The target is the adaptor protein ClpS core domain-containing protein from Emiliania huxleyi, possibly one domain of a longer protein. ClpS proteins are best known for handing substrates to the Clp protease.

Target sequence: KFKLLLFNDTMNKREYVARILQQSVPGLTAADAYLIMQKAHKSGMAVVGVFELAEAYCDLLKAGGLIASVTEDE

The binder is a nanobody, and each chain is numbered sequentially as shown.

Starting binder sequence: QVQLQESGGGLVQAGGSLRLSCAASGYTISNYAIGWYRQAPGKEREFVAAINSIGITGYADSVKGRFTISRDNAKNTVYLQMNSLKPEDTAVYYCAASYTVNPDQAYWGQGTQVTVSS

The site on the target joins two helical stretches, one around Gln23 and Ser24 and the other running from Glu55 to Gly64. Beside them lie Pro26, the Glu52-Leu53 loop and Lys1. In the starting binder, CDR2 faces the helices, while CDR3 covers Pro26, Lys1 and the loop. Nothing here was tested in a laboratory: the structures and every effect on binding are a model's predictions.

Problem: When you have a moment, I would like to know how the variant with proline in place of Ser98, glycine in place of Asp104 and lysine in place of Gln105 compares with the starting binder in its affinity for the target.

Solution: It is predicted to outperform it plainly, and becomes the working design. All three changes are in CDR3. Pro98 still packs on the target's Pro26. Asp104 gives up a salt bridge with the target's Lys1, but Gly104 keeps the backbone hydrogen bond with Glu52. Residue 105 only grazes Lys1 and Glu52 either way. Perhaps positive Lys105 suits the negative charge of Glu52, though the three changes can't be separated.

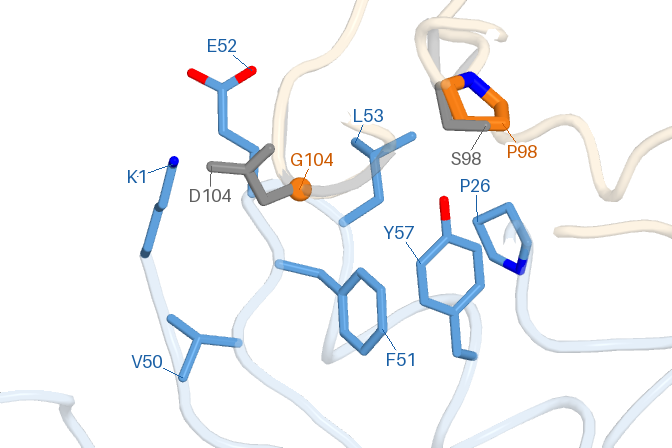
Glycine in place of Asp104 and proline in place of Ser98, with old side chains gray, new ones orange and target residues, including Lys1, Pro26 and Glu52, blue. Each close-up shows one of several predicted models, with close polar atoms joined by dashes; the description keeps to bonds found in a majority of the models.

Problem: Would arginine in place of Ile51, serine in place of Asn52 and threonine in place of Gly58 leave the binder binding the target any differently from the working design?

Solution: Yes, far more weakly, by the model's estimate, so the working design stays. All three positions are in CDR2. Asn52 packs on the target's Gln23, Ser24 and Leu60 and hydrogen-bonds to Ser24; Ser52 keeps only Leu60. Thr58 gains packing on Asp59 and Leu60, and Arg51 merely grazes Leu60. The shorter serine probably reaches less of the helix, but the share of each change is unknown.

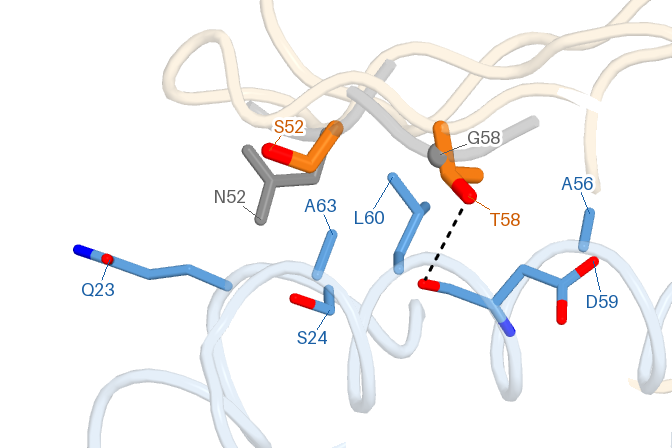
Serine in place of Asn52 and threonine in place of Gly58, near target residues Gln23, Ser24, Asp59 and Leu60.

Problem: Would phenylalanine in place of Asn52 and isoleucine in place of Gly104 be a gain or a loss for binding to the target?

Solution: A large loss, the model predicts, and the working design is kept. In CDR2, Phe52 packs on the target's Ile20, Gln23, Leu60, Ala63 and Gly64, but has no hydrogen bond to Ser24. In CDR3, Ile104 loses the backbone bond to Glu52 and touches nothing steadily. The whole binder shifts, and framework contacts with Leu53 and Glu55 go. The added bulk may be what forces this move.

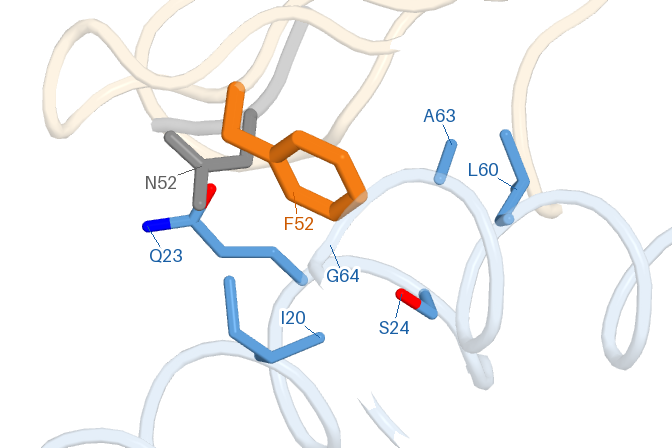
Phenylalanine in place of Asn52, with the old binder laid onto the new pose, near target residues Ile20, Gln23, Ser24 and Leu60.

Problem: Suppose someone swapped in valine in place of Ile54 and aspartate in place of Asn102. Would that be an upgrade for binding?

Solution: Yes, a plain upgrade in the prediction, and this becomes the working design. Val54, in CDR2, packs on the target's Gln23 just as Ile54 does. Asp102, in CDR3, has no steady contact, and neither has Asn102. Nearby, Ser53 even loses a hydrogen bond to the Gln23 side chain. The contacts therefore don't explain the gain.

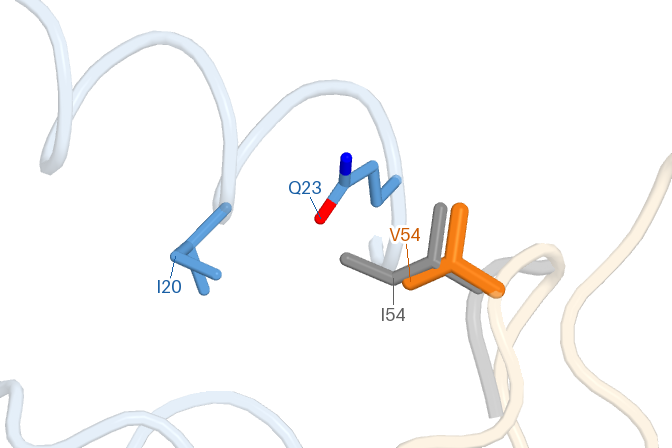
Valine in place of Ile54, near target residues Ile20 and Gln23.

Problem: I would like to know how the variant with valine in place of Ile51 and threonine in place of Val54 compares with the working design in its affinity for the target.

Solution: It is predicted to fall short, plainly though not drastically, and is set aside. Both changes are in CDR2. Thr54 still packs on the target's Gln23 and even adds a hydrogen bond to it, while Val51 grazes Leu60 as Ile51 does. An extra polar contact doesn't guarantee a better prediction; perhaps position 54 favors a greasier side chain, but the change at 51 clouds the matter.

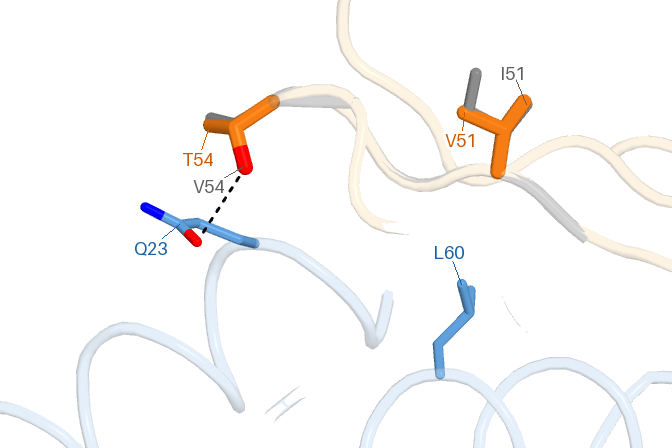
Threonine in place of Val54 and valine in place of Ile51, near target residues Gln23 and Leu60.

Problem: Would arginine in place of Gly58, tryptophan in place of Pro98 and tyrosine in place of Pro103 leave the binder binding the target any differently?

Solution: Yes, far more weakly, according to the prediction, and the working design stands. Pro98 and Pro103, both in CDR3, pack on the target's Pro26, and Gly58 in CDR2 lies lightly against Asp59, Leu60 and Ala63. With the changes, the model can't place the binder reliably, so no new contacts can be read. Three much larger side chains may simply be too much for this surface.

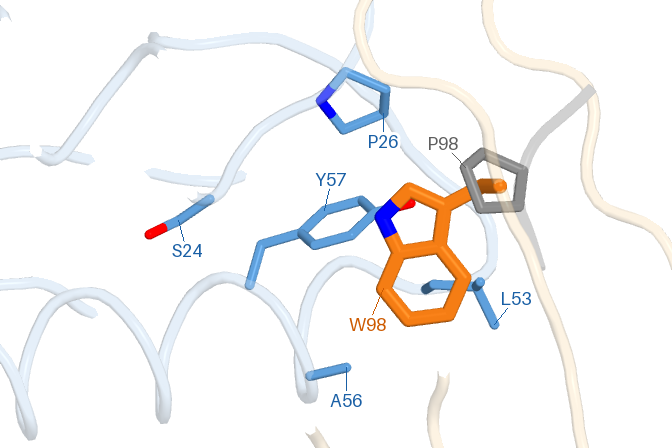
Tryptophan in place of Pro98, with the variant laid onto the earlier design's pose, near target residues Pro26, Leu53 and Tyr57.

Problem: Would phenylalanine in place of Tyr32 and arginine in place of Lys105 be a gain or a loss for binding to the target?

Solution: Neither one; the model expects about the same binding, and the working design is retained. Residue 32, in CDR1, brushes the target's Pro26 with or without its hydroxyl. Residue 105, in CDR3, lightly touches Lys1 and Glu52 as lysine or arginine. The likely reason is that one change keeps an aromatic ring and the other a positive charge.

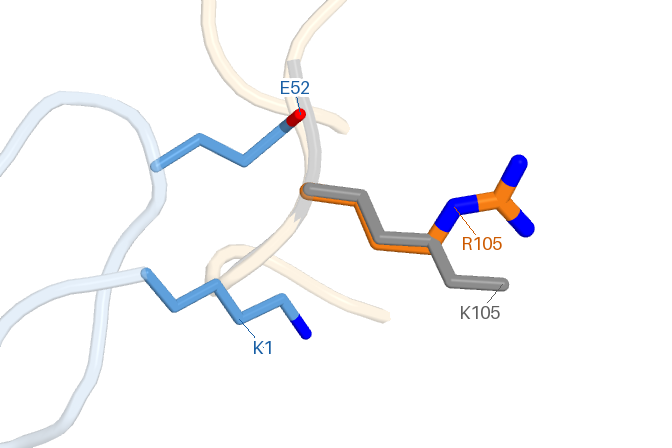
Arginine in place of Lys105, near target residues Lys1 and Glu52.

Problem: Suppose someone swapped in threonine in place of Ala50, threonine in place of Asn52 and asparagine in place of Pro98. Would that be an upgrade?

Solution: No, a steep downgrade is predicted, and the design is dropped. Ala50 and Asn52 are in CDR2: the first packs on the target's Ala56 and Leu60, the second on Gln23, Ser24 and Leu60, with a hydrogen bond to Ser24. Pro98 in CDR3 covers Pro26. The variant has no dependable modelled pose, so what replaces these contacts is unknown. Polar threonine may sit poorly beside Ala56 and Leu60.

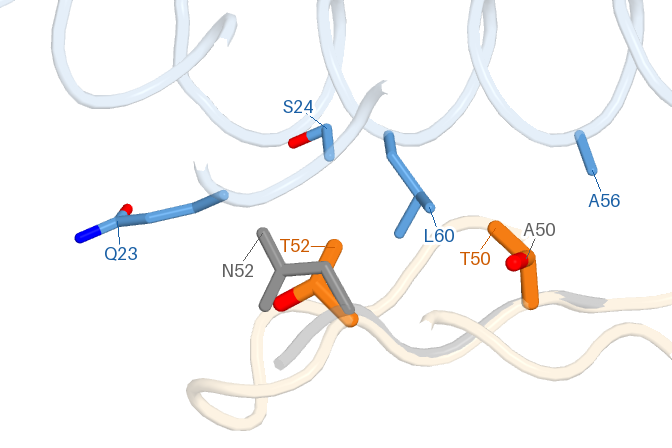
Threonine in place of Asn52 and of Ala50, with the variant laid onto the earlier design's pose, near target residues Gln23, Ser24, Ala56 and Leu60.

Problem: How does the variant with phenylalanine in place of Ile29, leucine in place of Ser53 and alanine in place of Gly58 compare with the working design in its affinity for the target?

Solution: It is predicted to outperform it plainly, and takes over as the working design. Phe29, in CDR1, has no steady contact, like Ile29. In CDR2, Leu53 swaps a side-chain hydrogen bond for packing on the target's Gln23 and keeps the backbone bond there, while Ala58 now packs on Asp59 and Leu60. Elsewhere Tyr32 gains Pro26 and Trp108 gains Glu52. The added nonpolar surface probably helps, though the gain belongs to the set.

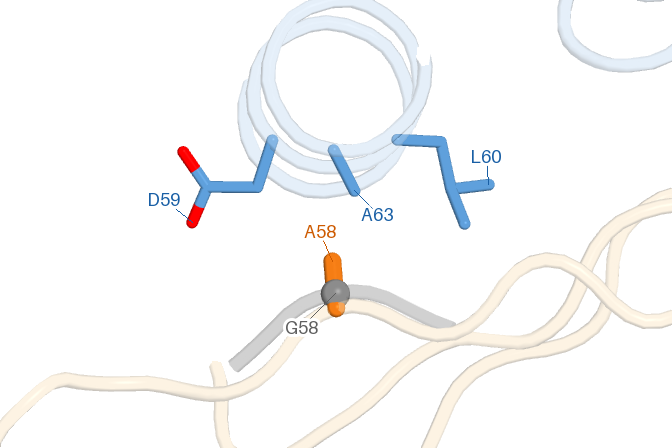
Alanine in place of Gly58, near target residues Asp59, Leu60 and Ala63.

Problem: Would serine in place of Asn52 and valine in place of Ile56 leave the binder binding the target any differently?

Solution: Yes, more weakly, the model predicts, by a plain margin, so the working design remains. Both changes are in CDR2. Ser52 keeps Leu60 but loses Gln23 and the hydrogen bond to Ser24, and Val56 only brushes Ala63, where Ile56 packs. Leu53 also loses its backbone bond to Gln23. Both new side chains are smaller, which probably loosens the hold on the helices.

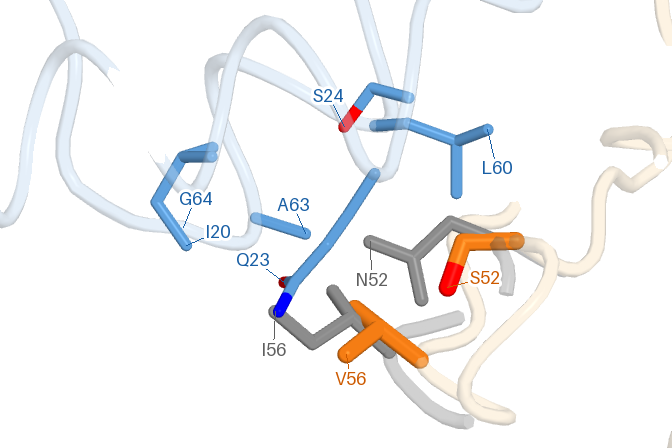
Serine in place of Asn52 and valine in place of Ile56, near target residues Gln23, Ser24, Leu60 and Ala63.

Problem: Would isoleucine in place of Leu53, isoleucine in place of Pro103 and phenylalanine in place of Ala106 be a gain or a loss for binding?

Solution: A large loss, by prediction, and the working design holds. Leu53, in CDR2, packs on the target's Gln23. In CDR3, Pro103 packs on Pro26, and Ala106 packs on Glu52 and Leu53 while its backbone hydrogen-bonds to Glu52. The modelled pose of the variant can't be trusted, so its contacts stay unread. Phenylalanine may be too large for the place of a small alanine.

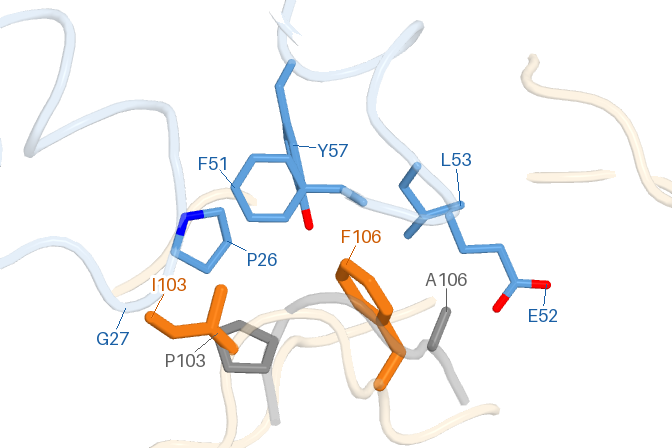
Phenylalanine in place of Ala106 and isoleucine in place of Pro103, near target residues Pro26, Glu52 and Leu53.

Problem: Suppose someone swapped in threonine in place of Tyr32 and tyrosine in place of Gly104. Would that be an upgrade for binding?

Solution: No, a severe downgrade in the model's view, and it isn't adopted. In CDR1, Tyr32 packs on the target's Pro26, which Thr32 hardly reaches. In CDR3, Tyr104 keeps the backbone bond to Glu52 and adds packing on Phe51. That extra contact doesn't rescue the design. Losing the aromatic ring at 32 may matter, but bulk at 104 may too.

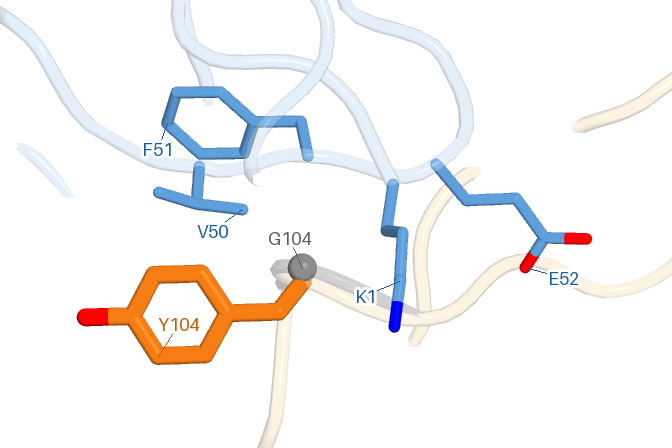
Tyrosine in place of Gly104, near target residues Lys1, Val50, Phe51 and Glu52.

Problem: I would like to know how the variant with histidine in place of Ala33 and valine in place of Thr57 compares with the working design in its affinity for the target.

Solution: It is predicted to fall far short, and the working design stays. Ala33, in CDR1, packs on the target's Ser24 and Tyr57. His33 touches more, adding Val25 and Pro26, and hydrogen-bonds to the backbone of Gln23, Ser24 and Val25. Yet Tyr32 loses Pro26 and Trp108 loses its packing on Glu52. Val57, in CDR2, grazes Leu60 and Ala63 as Thr57 does. Perhaps the larger histidine disturbs its neighbors.

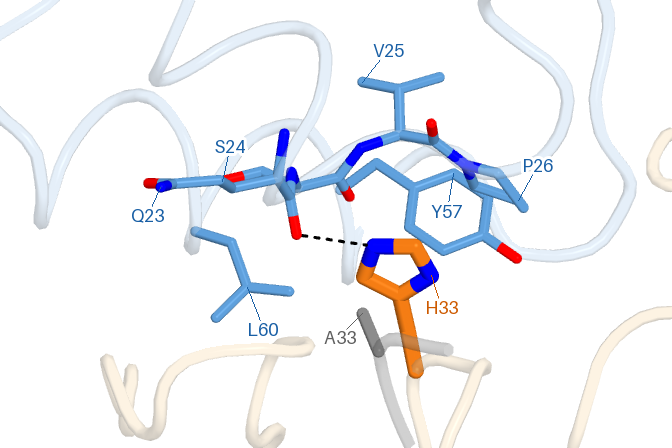
Histidine in place of Ala33, near target residues Gln23, Ser24, Val25, Pro26 and Tyr57.

Problem: Would leucine in place of Ile51, tyrosine in place of Ala96 and alanine in place of Pro98 leave the binder binding the target any differently?

Solution: Yes, much more weakly, as modelled, so nothing is carried forward. In CDR3, Ala96 packs on the target's Leu53 and Pro98 on Pro26; Ile51, in CDR2, lightly touches Leu60. The prediction gives no clear placement for the variant. Tyrosine is far larger than alanine and may crowd Leu53, but the blame can't be divided.

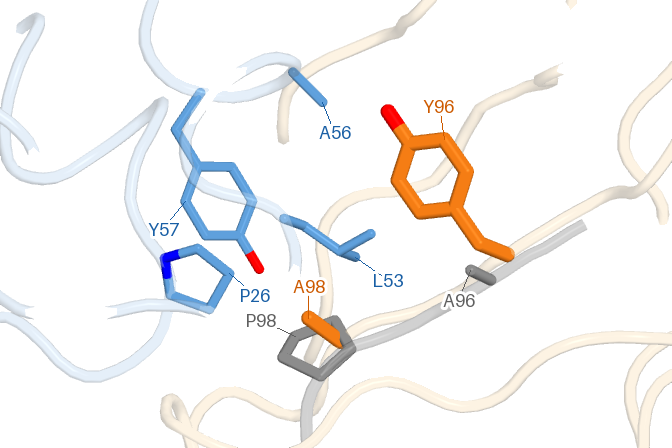
Alanine in place of Pro98 and tyrosine in place of Ala96, near target residues Pro26, Leu53 and Tyr57.

Problem: Would leucine in place of Ile51, threonine in place of Tyr59 and leucine in place of Gly104 be a gain or a loss for binding?

Solution: A large loss, the model expects, and the working design is unchanged. In CDR2, residue 51 grazes the target's Leu60 as before, and residue 59 has no steady contact either way. In CDR3, Leu104 keeps the backbone bond to Glu52. The one recorded loss is Tyr32's packing on Pro26, which seems too little to explain so large a drop.

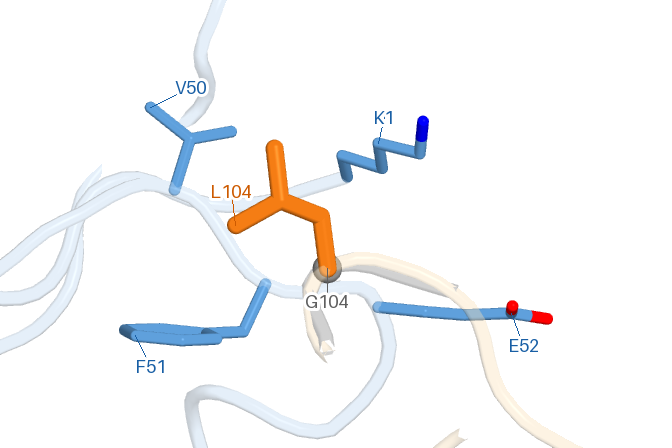
Leucine in place of Gly104, near target residues Lys1, Val50, Phe51 and Glu52.

Problem: Suppose someone swapped in arginine in place of Leu53 and tyrosine in place of Pro98. Would that be an upgrade?

Solution: No, a marked downgrade is predicted, and the design goes no further. Leu53, in CDR2, packs on the target's Gln23 and pairs with it through the backbone; Pro98, in CDR3, packs on Pro26. Neither contact can be followed, since the variant's position on the target is uncertain. A charged arginine probably replaces leucine's nonpolar packing poorly.

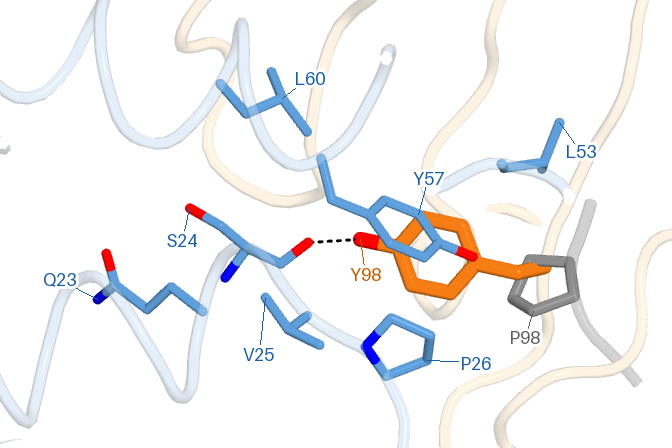
Tyrosine in place of Pro98, near target residues Ser24, Pro26, Leu53 and Tyr57.

Problem: How does the variant with serine in place of Ile51, valine in place of Ile56 and methionine in place of Ala106 compare with the working design in its affinity for the target?

Solution: It is predicted to fall far short, and the working design is kept. In CDR2, Ile51 touches the target's Leu60 lightly and Ile56 packs on Ala63. In CDR3, Ala106 packs on Glu52 and Leu53, with a backbone bond to Glu52. The model finds no reliable arrangement for the variant. Less nonpolar bulk in CDR2 and more at 106 may both hurt.

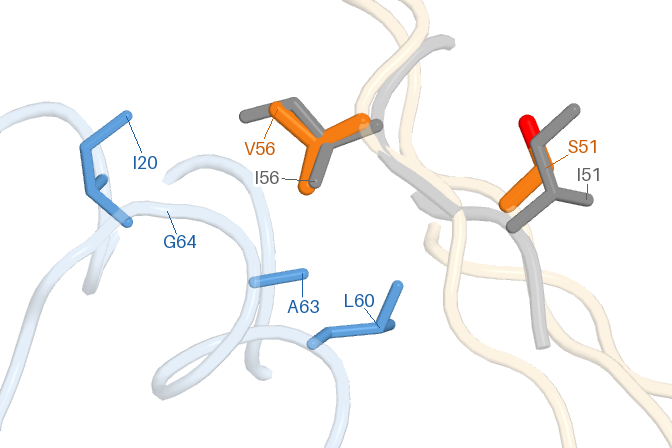
Valine in place of Ile56 and serine in place of Ile51, near target residues Ile20, Leu60, Ala63 and Gly64.

Problem: Would tryptophan in place of Leu53, glycine in place of Ala58 and phenylalanine in place of Gly104 leave the binder binding the target any differently?

Solution: Yes, far more weakly, in the model's estimate, and the changes are discarded. In CDR2, Trp53 still packs on the target's Gln23 but loses the backbone bond, and Gly58 only skims Asp59 and Leu60, where Ala58 packs. In CDR3, Phe104 adds Phe51 and keeps the bond to Glu52. Glycine's lack of a side chain probably explains the weaker contact at 58, though not the whole loss.

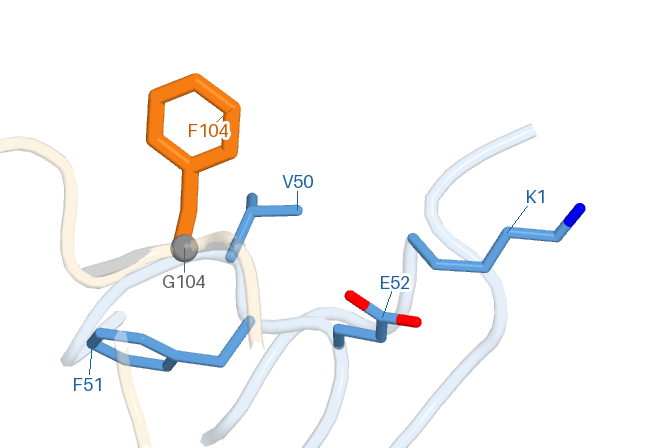
Phenylalanine in place of Gly104, near target residues Lys1, Val50, Phe51 and Glu52.

Problem: Would histidine in place of Asn52, glutamine in place of Leu53 and tyrosine in place of Lys105 be a gain or a loss for binding?

Solution: A large loss, by prediction, so the working design stands. In CDR2, Asn52 hydrogen-bonds to the target's Ser24 and packs on Gln23 and Leu60, beside Leu53 on Gln23. In CDR3, Lys105 brushes Lys1 and Glu52. No trustworthy pose emerges for the variant. Polar glutamine may replace leucine poorly, and tyrosine removes a positive charge near Glu52.

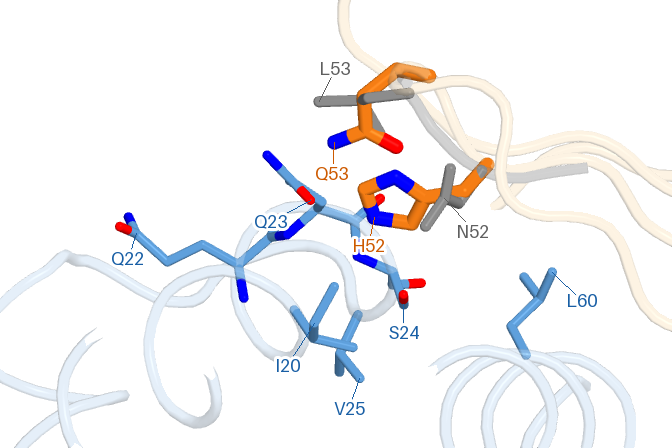
Histidine in place of Asn52 and glutamine in place of Leu53, with the variant laid onto the earlier design's pose, near target residues Gln23, Ser24 and Leu60.

Problem: Which design is best overall, and how does it compare with the starting binder?

Solution: It is the one that brought in Phe29, Leu53 and Ala58, on top of Val54 and Asp102, and of Pro98, Gly104 and Lys105. Its predicted binding is far better than the starting binder's, and its modelled interface is confident.

Best design sequence: QVQLQESGGGLVQAGGSLRLSCAASGYTFSNYAIGWYRQAPGKEREFVAAINLVGITAYADSVKGRFTISRDNAKNTVYLQMNSLKPEDTAVYYCAAPYTVDPGKAYWGQGTQVTVSS

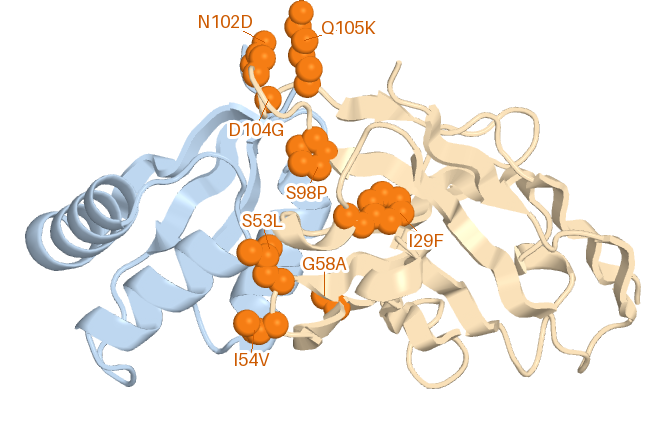
The whole final complex, with the target pale blue, the binder pale orange and the side chains that differ from the start shown as orange spheres.

Problem: What does this target want from a binder?

Solution: The predictions favor a snug, mostly nonpolar CDR2 against the two helices, with one well-placed polar residue. That residue is Asn52, which reaches Ser24, Gln23 and Leu60; serine, threonine, phenylalanine and histidine all appear only in weaker designs. Around it, leucine at 53, valine at 54, isoleucine at 56 and small alanines at 50 and 58 belong to the best design.

In CDR3, the predictions favor proline at 98 and 103 against Pro26, small alanines at 96 and 106 beside Leu53, and glycine at 104, where the backbone bonds to Glu52. Every larger side chain tried at 104 after glycine came with a large loss, even when it added contacts. A positive charge at 105 seems suitable, as lysine or arginine. In CDR1, an aromatic residue at 32 and a small one at 33 look best.

What to avoid, then, is bulk at the small positions and polar or charged replacements for Leu53. These lessons remain tentative, because every design combined several changes and none isolates a single one. More contacts also didn't reliably mean stronger predicted binding.